Mutations in an antibody Fv against a bacterial DUF4160 domain-containing protein

Target, a DUF4160 domain-containing protein (residues unprefixed): MGKIYSGDGWIIKVHCDDHPPIHAHVMHADGKASVAIDGSVINSGVPAKVMAEATRWILDNPAVVEAEWTKMNDPRKR

Starting Fv (heavy chain H:, light chain L:, each numbered sequentially): VH: EVQLVQSGAEVKKPGESLKISCKGSGYIFTQYQLGWVRQMPGKGLEWMGIIVPDADITRYSPSFQGQVTISADKSITTAYLQWSSLKASDTAMYYCARYERGRGLDYWGQGTLVTVSS VL: DIVMTQTPLSSPVTLGQPASISCRSSQSYLRSSGSSYFSWLQQRPGQPPRLLIYDVSNRYSGVPDRFSGSGAGTDFTLKISRVEAEDVGVYYCMQTYGVRITFGGGTKVEIK

The two are predicted to dock like this:
């Protein structure tokens, strides 16, 4: 299902049928964000404390994001 | 139009501190990381590190970890590169550059020449 | 660590003649995963670098079509079909993986 991390009231997940560059999504009740493993961020309403923790995790775990991306975005497995 | 404007040239002595700046304009500052690149006289480009302004997170090249401090003030769309104690070997041109997702370093500042001599 | 080796170190070229610059990465470029990106920079004398080619072969805005990039895996090439006086400078390859950036050592193009 693409979830790779859980925080208190929020998750990080990788979507199916997504496009490069490699990125993950931060999902929170107040909003969502896209964070690429290169550190680029598009934030739509995710609280600052959550964004800091989520971005730090993604930048510290690029191999985990990359592995899930490959799994979720392999056209041969859909 | 995107611009990165750096602070002016510096002439310093060994042991002095220094903080140079890079002001971004013409784009949403918090959506892009901003990196610092050193170029010693007559030499190539060396990546020093980046800051992710939205999250106030820095990452350094191993060669520069502990040697410099990268920071930003997003309220004035400005990034900084800072030394606590300059060495003569820090004499170089320093560039800031914006990272564009999927393209790399697409906009560059004009450079700040730092000269450290006794 | 990724090492980017450029050849030649210097490329003197007669005006109007082609130039070819090679860059070899010590680790494979994984274009299909979207985790790594390969670019070329140009630095004219006394100027900051500028982005020339991104994602191996795409010319950045305002870059003349005499510049072309190609490559895969560990081997990449920048070609200038007909060198002009304004093309004098140093050319750098650049590879990114996550937040890590690596530059090649540079290739000086000069008019002979």
């Amino acid at each position: 299902m693409g979830k790779i991390y859980s925080g208190d009231g929020w998750i990080i997940k990788v979507h199916c049928d997504d496009h490069p560059p490699i990125h993950a999504h931060v999902m929170h009740a107040d909003g969502k964000a896209s964070v690429a493993i290169d550190g680029s961020v598009i934030n739509s309403g995710v609280p600052a404390k959550v964004m800091a923790e989520a971005t730090r995790w993604i930048l510290d775990n690029p191999a985990v994001v990359e592995a899930e991306w490959t799994k979720m975005n392999d056209p041969r497995k859909r | 139009e995107v611009q990165l404007v750096q602070s002016g040239a510096e002439v310093k002595k060994p042991g002095e501190s220094l903080k140079i700046s890079c002001k971004g304009s013409g784009y949403i500052f918090t959506q892009y990381q901003l990196g610092w690149v050193r170029q010693m006289p007559g030499k190539g480009l060396e990546w020093m590190g980046i800051i992710v302004p939205d999250a106030d997170i820095t990452r350094y090249s191993p060669s520069f970890q502990g040697q410099v401090t990268i920071s930003a003030d997003k309220s004035i769309t400005t990034a900084y590169l800072q030394w606590s104690s300059l060495k003569a070997s820090d004499t170089a041109m320093y560039y800031c550059a914006r990272y564009e997702r999927g393209r790399g370093l697409d906009y560059w500042g004009q450079g700040t020449l730092v000269t450290v001599s006794s | 660590d990724i090492v980017m080796t450029q050849t030649p170190l210097s490329s003197p070229v007669t005006l109007g003649q082609p130039a070819s610059i090679s860059c070899r990465s010590s680790q494979s470029y994984l274009r299909s995963s979207g985790s790594s990106y390969f670019s070329w920079l140009q630095q004219r004398p006394g100027q900051p670098p500028r982005l020339l080619i991104y994602d191996v072969s795409n010319r950045y805005s305002g870059v003349p079509d005499r510049f072309s990039g190609s490559g895969a895996g560990t081997d990449f090439t920048l070609k200038i079909s007909r060198v002009e006086a304004e093309d004098v400078g140093v050319y750098y390859c650049m590879q990114t993986y996550g937040v890590r950036i690596t530059f090649g050592g540079g290739t000086k193009v000069e008019i002979k």

Every structure and outcome described here was predicted by computation, and none was measured.

Trial 1. H:Q31->N, H:Q33->A and L:Y97->L were applied to the starting design. H:Q31 had grazed S40 and V41, H:Q33 had hydrogen-bonded to the D38 backbone, and L:Y97 to E66. The variant scored level with the start, which remained the running best. H:N31 formed a backbone-to-backbone hydrogen bond with V41, H:A33 rested on G39, and L:L97 had no stable contact. The gains may have offset the two lost bonds.

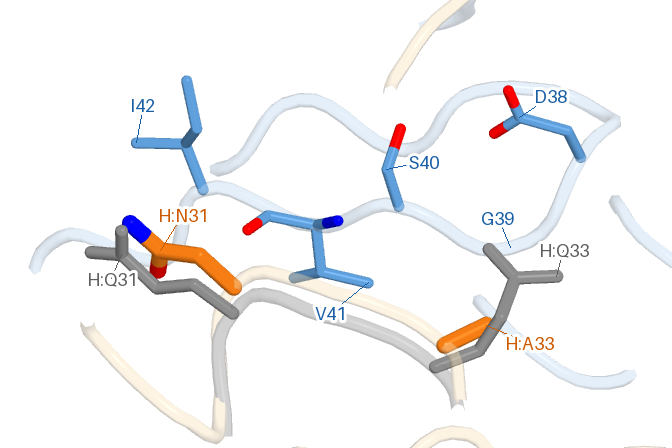
H:Q33->A and H:Q31->N near D38, G39 and V41, with old side chains gray, new ones orange and target residues blue. These views use one predicted model apiece and draw its polar contacts as dashes; the discussion ignores those that don't recur across predictions.

Trial 2. H:T30->L, H:Q33->R and H:R101->W were combined. H:T30 had brushed V41, H:Q33 had bonded to the D38 backbone, and H:R101 had lain against P21, A36 and S40, hydrogen-bonding to S40. The predicted effect was negative. No reliable binding pose emerged, so contacts could not explain the result or single out a mutation.

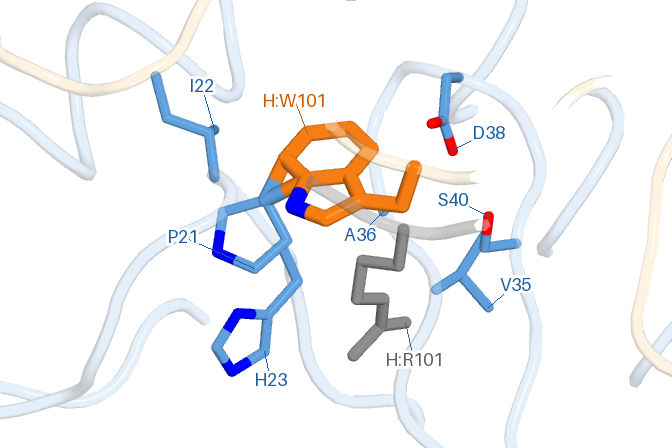
H:R101->W with target residues including P21, A36 and S40.

Trial 3. H:D54->L replaced a CDR-H2 aspartate that sat against V41. Predicted affinity was essentially unchanged, and the mutation was not kept. Leucine met the same valine, suggesting that a hydrophobic side chain here added little by itself.

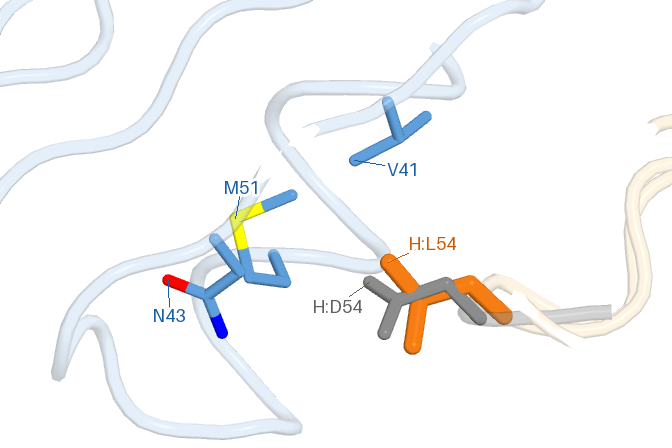
H:D54->L beside V41, N43 and M51.

Trial 4. L:V99->T altered a CDR-L3 valine in contact with D38 and L59. The variant scored below the running best. It could not be placed on the target with confidence, leaving the cause uncertain. Threonine trades one of valine's methyl groups for a hydroxyl, which may be less suited to the nonpolar side chain of L59.

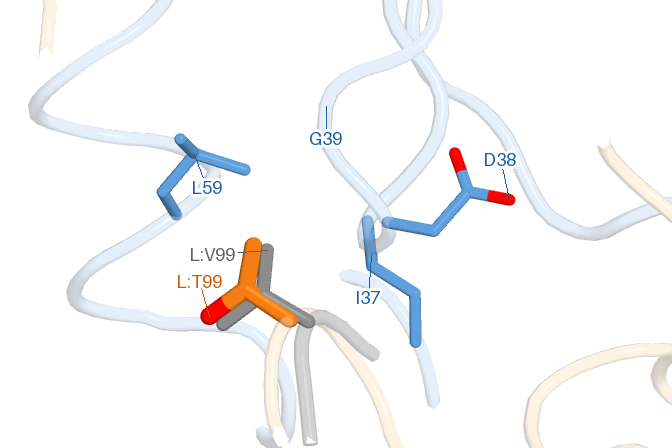
L:V99->T among I37, D38, G39 and L59.

Trial 5. H:A55->V and H:Y99->H changed residues that had touched T55 and D38, respectively. The pair was expected to enhance affinity, and the variant became the running best. H:V55 spread across M51, A52 and T55 on a target helix, while H:H99 stayed against D38 and added a hydrogen bond to it. H:Q31 also gained a backbone bond with V41 and contact with I42. Fuller coverage of the helix and the new bonds could each have contributed, as neither mutation was tested alone.

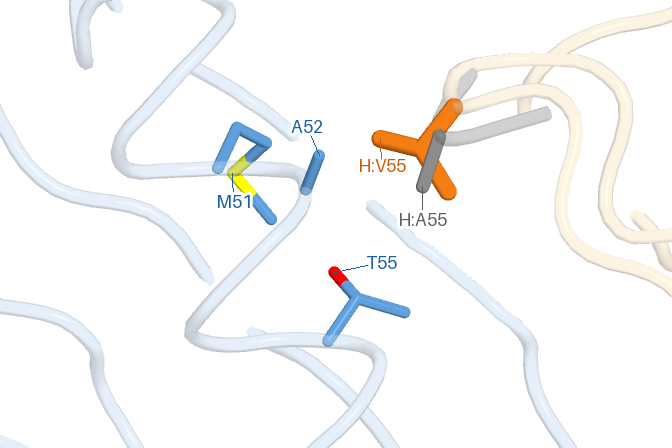
H:A55->V facing M51, A52 and T55.

Trial 6. H:R101->W and H:G102->Y put two aromatic residues into CDR-H3. The arginine had contacted P21, A36 and S40, with hydrogen bonds to S34 and S40, and the glycine had skimmed P21 and D38. The variant scored far below the running best. Its pose was unresolved, although lost serine bonds or crowding by two adjacent rings were plausible causes.

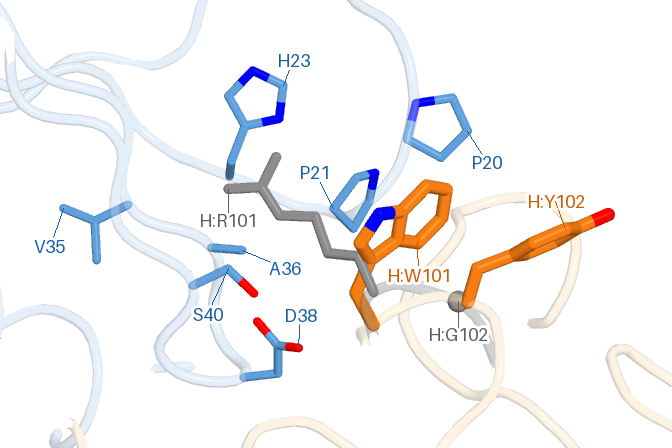
H:R101->W and H:G102->Y near P21, A36, D38 and S40.

Trial 7. L:G98->R added a long, positively charged side chain where glycine had only brushed I37 and D38. The predicted effect was strongly positive, and the mutation was carried forward. L:R98 lay against P62 and formed a salt bridge with E66, which probably accounted for the gain. Elsewhere, H:Q33 picked up contact with G39 and H:V52 with V41, while H:Q31 lost its V41 bond and I42 contact, and H:H99 its bond to D38.

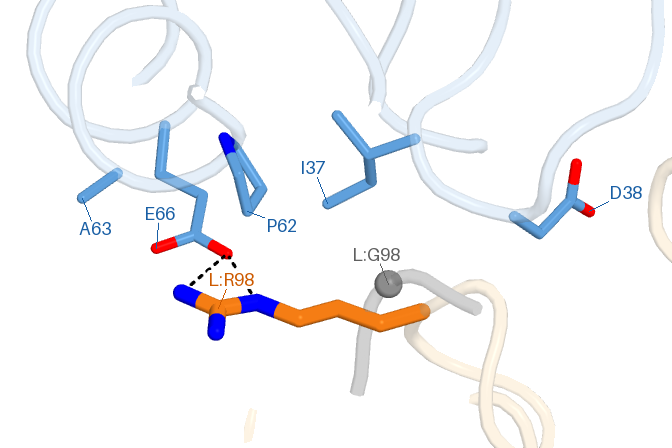
L:G98->R with I37, D38, P62, A63 and E66.

Trial 8. H:V52->I, H:D54->L and L:S33->T were made together. H:V52 had rested on V41, H:D54 had grazed N43 and M51, and L:S33 had sat against I22. The variant scored above the running best and replaced it. H:I52 now met G39, H:L54 took over V41, and L:T33 only skimmed I22 and W69. The two heavy-chain residues may have fitted this target strand better as a pair, but no mutation could be credited separately, and H:D54->L alone had been neutral in trial 3.

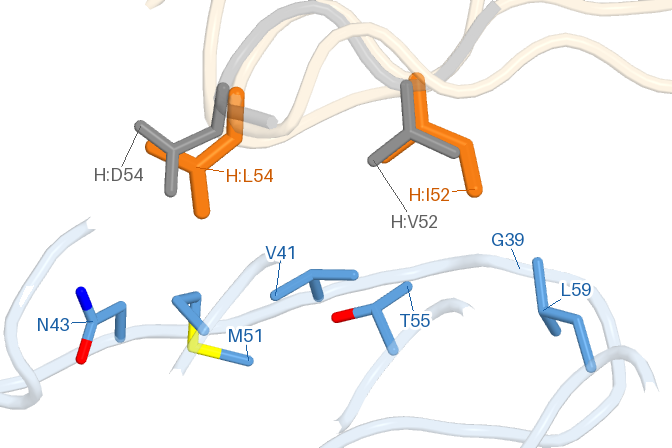
H:V52->I and H:D54->L near G39, V41, N43 and M51.

Trial 9. The mutations were H:R101->F, L:S35->D and L:V99->L. H:R101 had bonded to the side chains and backbones of S34 and S40, and L:S35 to E66. L:V99 had touched D38 and L59 and shared a backbone bond with I37. The set was expected to reduce affinity sharply. H:F101 contacted only D38, L:D35 lay on I37 with its charge close to the acidic E66, and L:L99 kept its packing but lost the I37 bond. Several neighboring contacts also shifted. Missing hydrogen bonds and charge repulsion were both likely contributors.

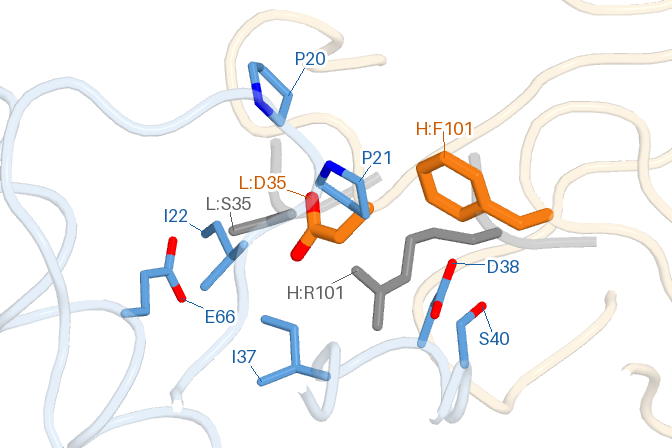
H:R101->F and L:S35->D with P21, I37, D38, S40 and E66.

Trial 10. L:R98->Y exchanged the arginine that lay on P62 and paired with E66. The mutation was expected to hurt binding and was dropped. Tyrosine contacted I37, P62 and E66 and hydrogen-bonded to E66, while L:G34 lost its backbone bond with I22. Broader packing and a neutral hydrogen bond apparently did not make up for the salt bridge.

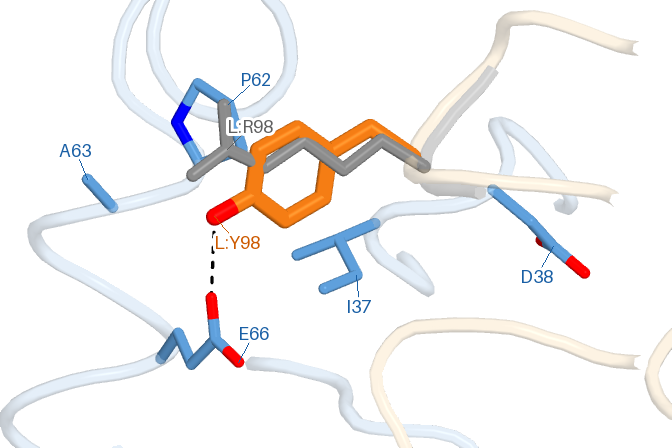
L:R98->Y beside I37, P62 and E66.

Trial 11. L:G34->R, L:R98->G and L:V99->T were combined. L:G34 had shared a backbone bond with I22, L:R98 had engaged P62 and E66, and L:V99 had bonded to I37 and touched D38 and L59. The predicted effect was strongly negative. L:R34 and L:G98 made only glancing contacts, and L:T99 stayed against D38 and L59 without the I37 bond. The combined loss of two backbone bonds and the salt bridge probably explained the drop.

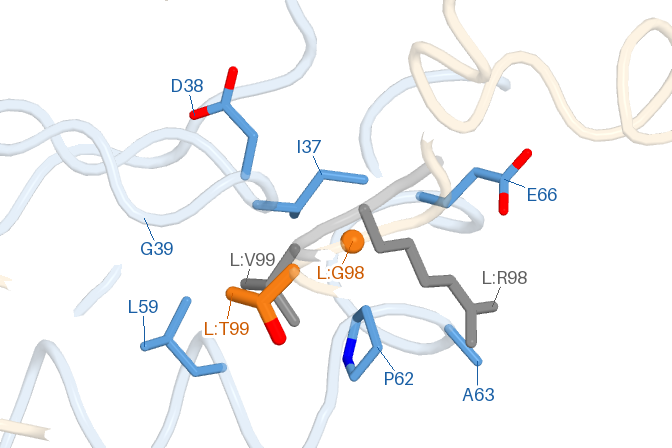
L:V99->T and L:R98->G near I37, D38, L59, P62 and E66.

Trial 12. L:S32->R changed a CDR-L1 serine that had no consistent contact with the target. The variant scored about the same as the running best and was not adopted. Arginine found no lasting partner either, so the added charge presumably had little to act on.

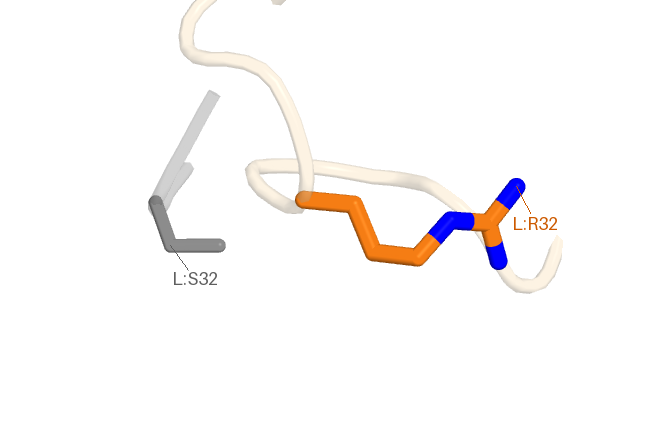
L:S32->R, with the old binder laid onto the new pose and no target residue close enough to draw.

Trial 13. L:R98->G, on its own, removed the side chain that reached P62 and E66. This was expected to reduce affinity greatly. Glycine merely brushed I37 and D38, and a returning hydrogen bond from L:Y97 to E66 evidently did not compensate. The result mirrored trial 7 and suggested that this mutation could account for much of the loss in trial 11.

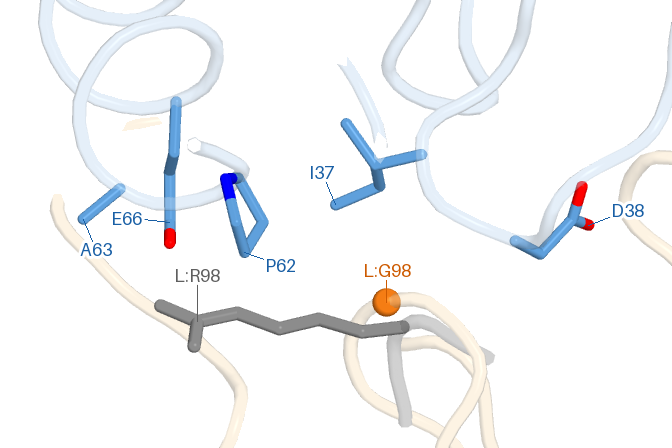
L:R98->G with I37, D38, P62, A63 and E66.

Trial 14. H:Q33->Y was paired with L:R98->N. The glutamine had bonded to the D38 backbone and touched G39, and the arginine had engaged P62 and E66. The pair scored far below the running best. H:Y33 bonded to the A36 backbone and covered G39, S40 and V41, while L:N98 touched P62 and bonded to D38 through its own backbone. The salt bridge disappeared, as did the bonds from L:S35 to E66, L:G34 to I22 and H:R101 to the S34 backbone. These losses likely outweighed the gains, though the tyrosine's own effect remained unknown.

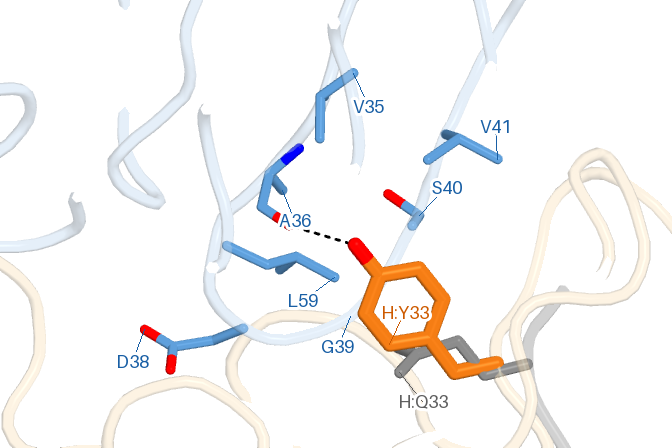
H:Q33->Y among A36, D38, G39, S40 and V41.

Trial 15. H:I52->M, H:R101->F and L:Y37->F were introduced. H:I52 had rested on G39 and L:Y37 on P21, while H:R101 had bonded to S34 and S40. The combination was expected to hurt binding severely. H:M52 reached G39 and L59, L:F37 scarcely met P21, and L:V99 lost contact with L59. H:F101 lay against P21, A36 and D38, but its ring could not replace the hydrogen bonds to the serines, a plausible cause shared with trial 9.

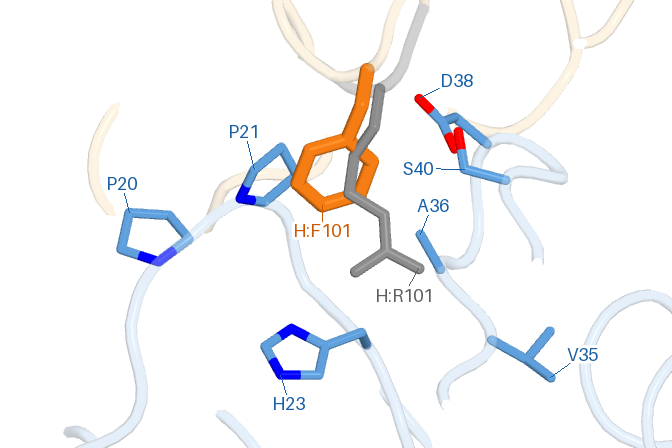
H:R101->F near P21, A36, D38 and S40.

Trial 16. L:S35->R replaced the serine that hydrogen-bonded to E66. The predicted effect was neutral, and serine was retained. L:R35 lay against E66 and formed a salt bridge with it, and L:Y37 gained a bond to D38. With L:R98 already paired to E66, a second positive charge may have offered little more than the serine's bond.

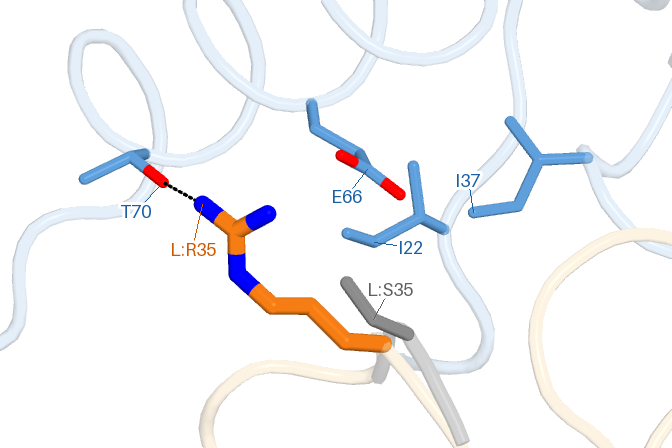
L:S35->R beside I22, I37, E66 and T70.

Trial 17. H:I52->L, H:R59->N and H:R101->V were made together. H:I52 had touched G39, H:R59 had formed a salt bridge with D60 while lying near the like-charged R56, and H:R101 had bonded to S34 and S40. The variant scored far below the running best. No dependable pose was obtained, so the cause stayed open, although valine has neither the reach nor the polar groups of arginine.

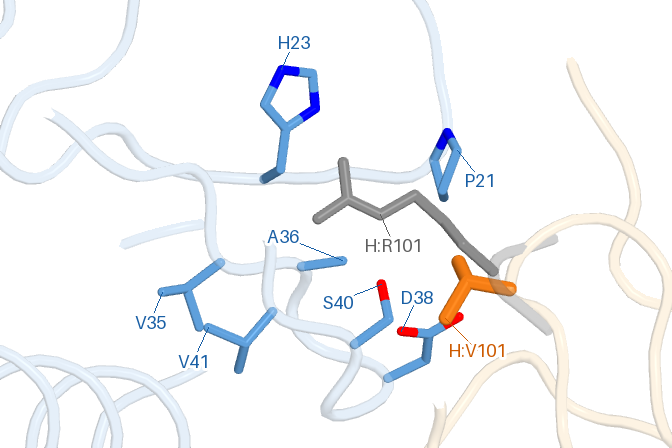
H:R101->V near P21, A36 and S40, with the variant laid onto the earlier design's pose.

The best design overall came from trial 8 and scored far above the start, with a confidently predicted interface. It carried H:V52->I, H:D54->L, H:A55->V, H:Y99->H, L:S33->T and L:G98->R.

Final Fv: VH: EVQLVQSGAEVKKPGESLKISCKGSGYIFTQYQLGWVRQMPGKGLEWMGIIIPLVDITRYSPSFQGQVTISADKSITTAYLQWSSLKASDTAMYYCARHERGRGLDYWGQGTLVTVSS VL: DIVMTQTPLSSPVTLGQPASISCRSSQSYLRSTGSSYFSWLQQRPGQPPRLLIYDVSNRYSGVPDRFSGSGAGTDFTLKISRVEAEDVGVYYCMQTYRVRITFGGGTKVEIK

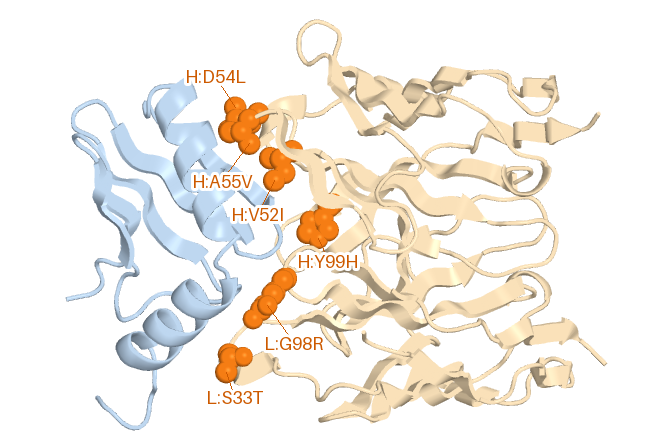
The whole final complex, with the target pale blue, the binder pale orange and side chains that differ from the start as orange spheres.

Against this target, the predictions favored a binder built around two arginines. The clearest case was L:R98, which lay on P62 and paired with E66. Tyrosine there scored lower, and glycine far lower. H:R101 packed against P21 and A36 and hydrogen-bonded to S34 and S40. Every variant that replaced it with an aromatic residue or valine scored lower, although each carried other mutations too.

Around these, the favored design had aliphatic side chains at H:52, H:54 and H:55, covering G39, V41 and the helix from M51 to T55, plus histidine at H:99 against D38. These arrived in groups, so their individual value was not established. It also kept valine at L:99 against D38 and L59, a hydrogen-bond donor at L:35 facing E66, the H:R59 salt bridge with D60, and the backbone bonds of L:G34 to I22 and H:G102 to D38.

The predictions argued against giving up L:R98 or H:R101 and against threonine at L:99. On the weaker evidence of combined mutations, they also disfavored an acidic residue beside E66 and bulky replacements for L:G34 or H:G102. Extra positive charge brought no predicted benefit where it had no partner, at L:32, or where its partner was already paired, at L:35.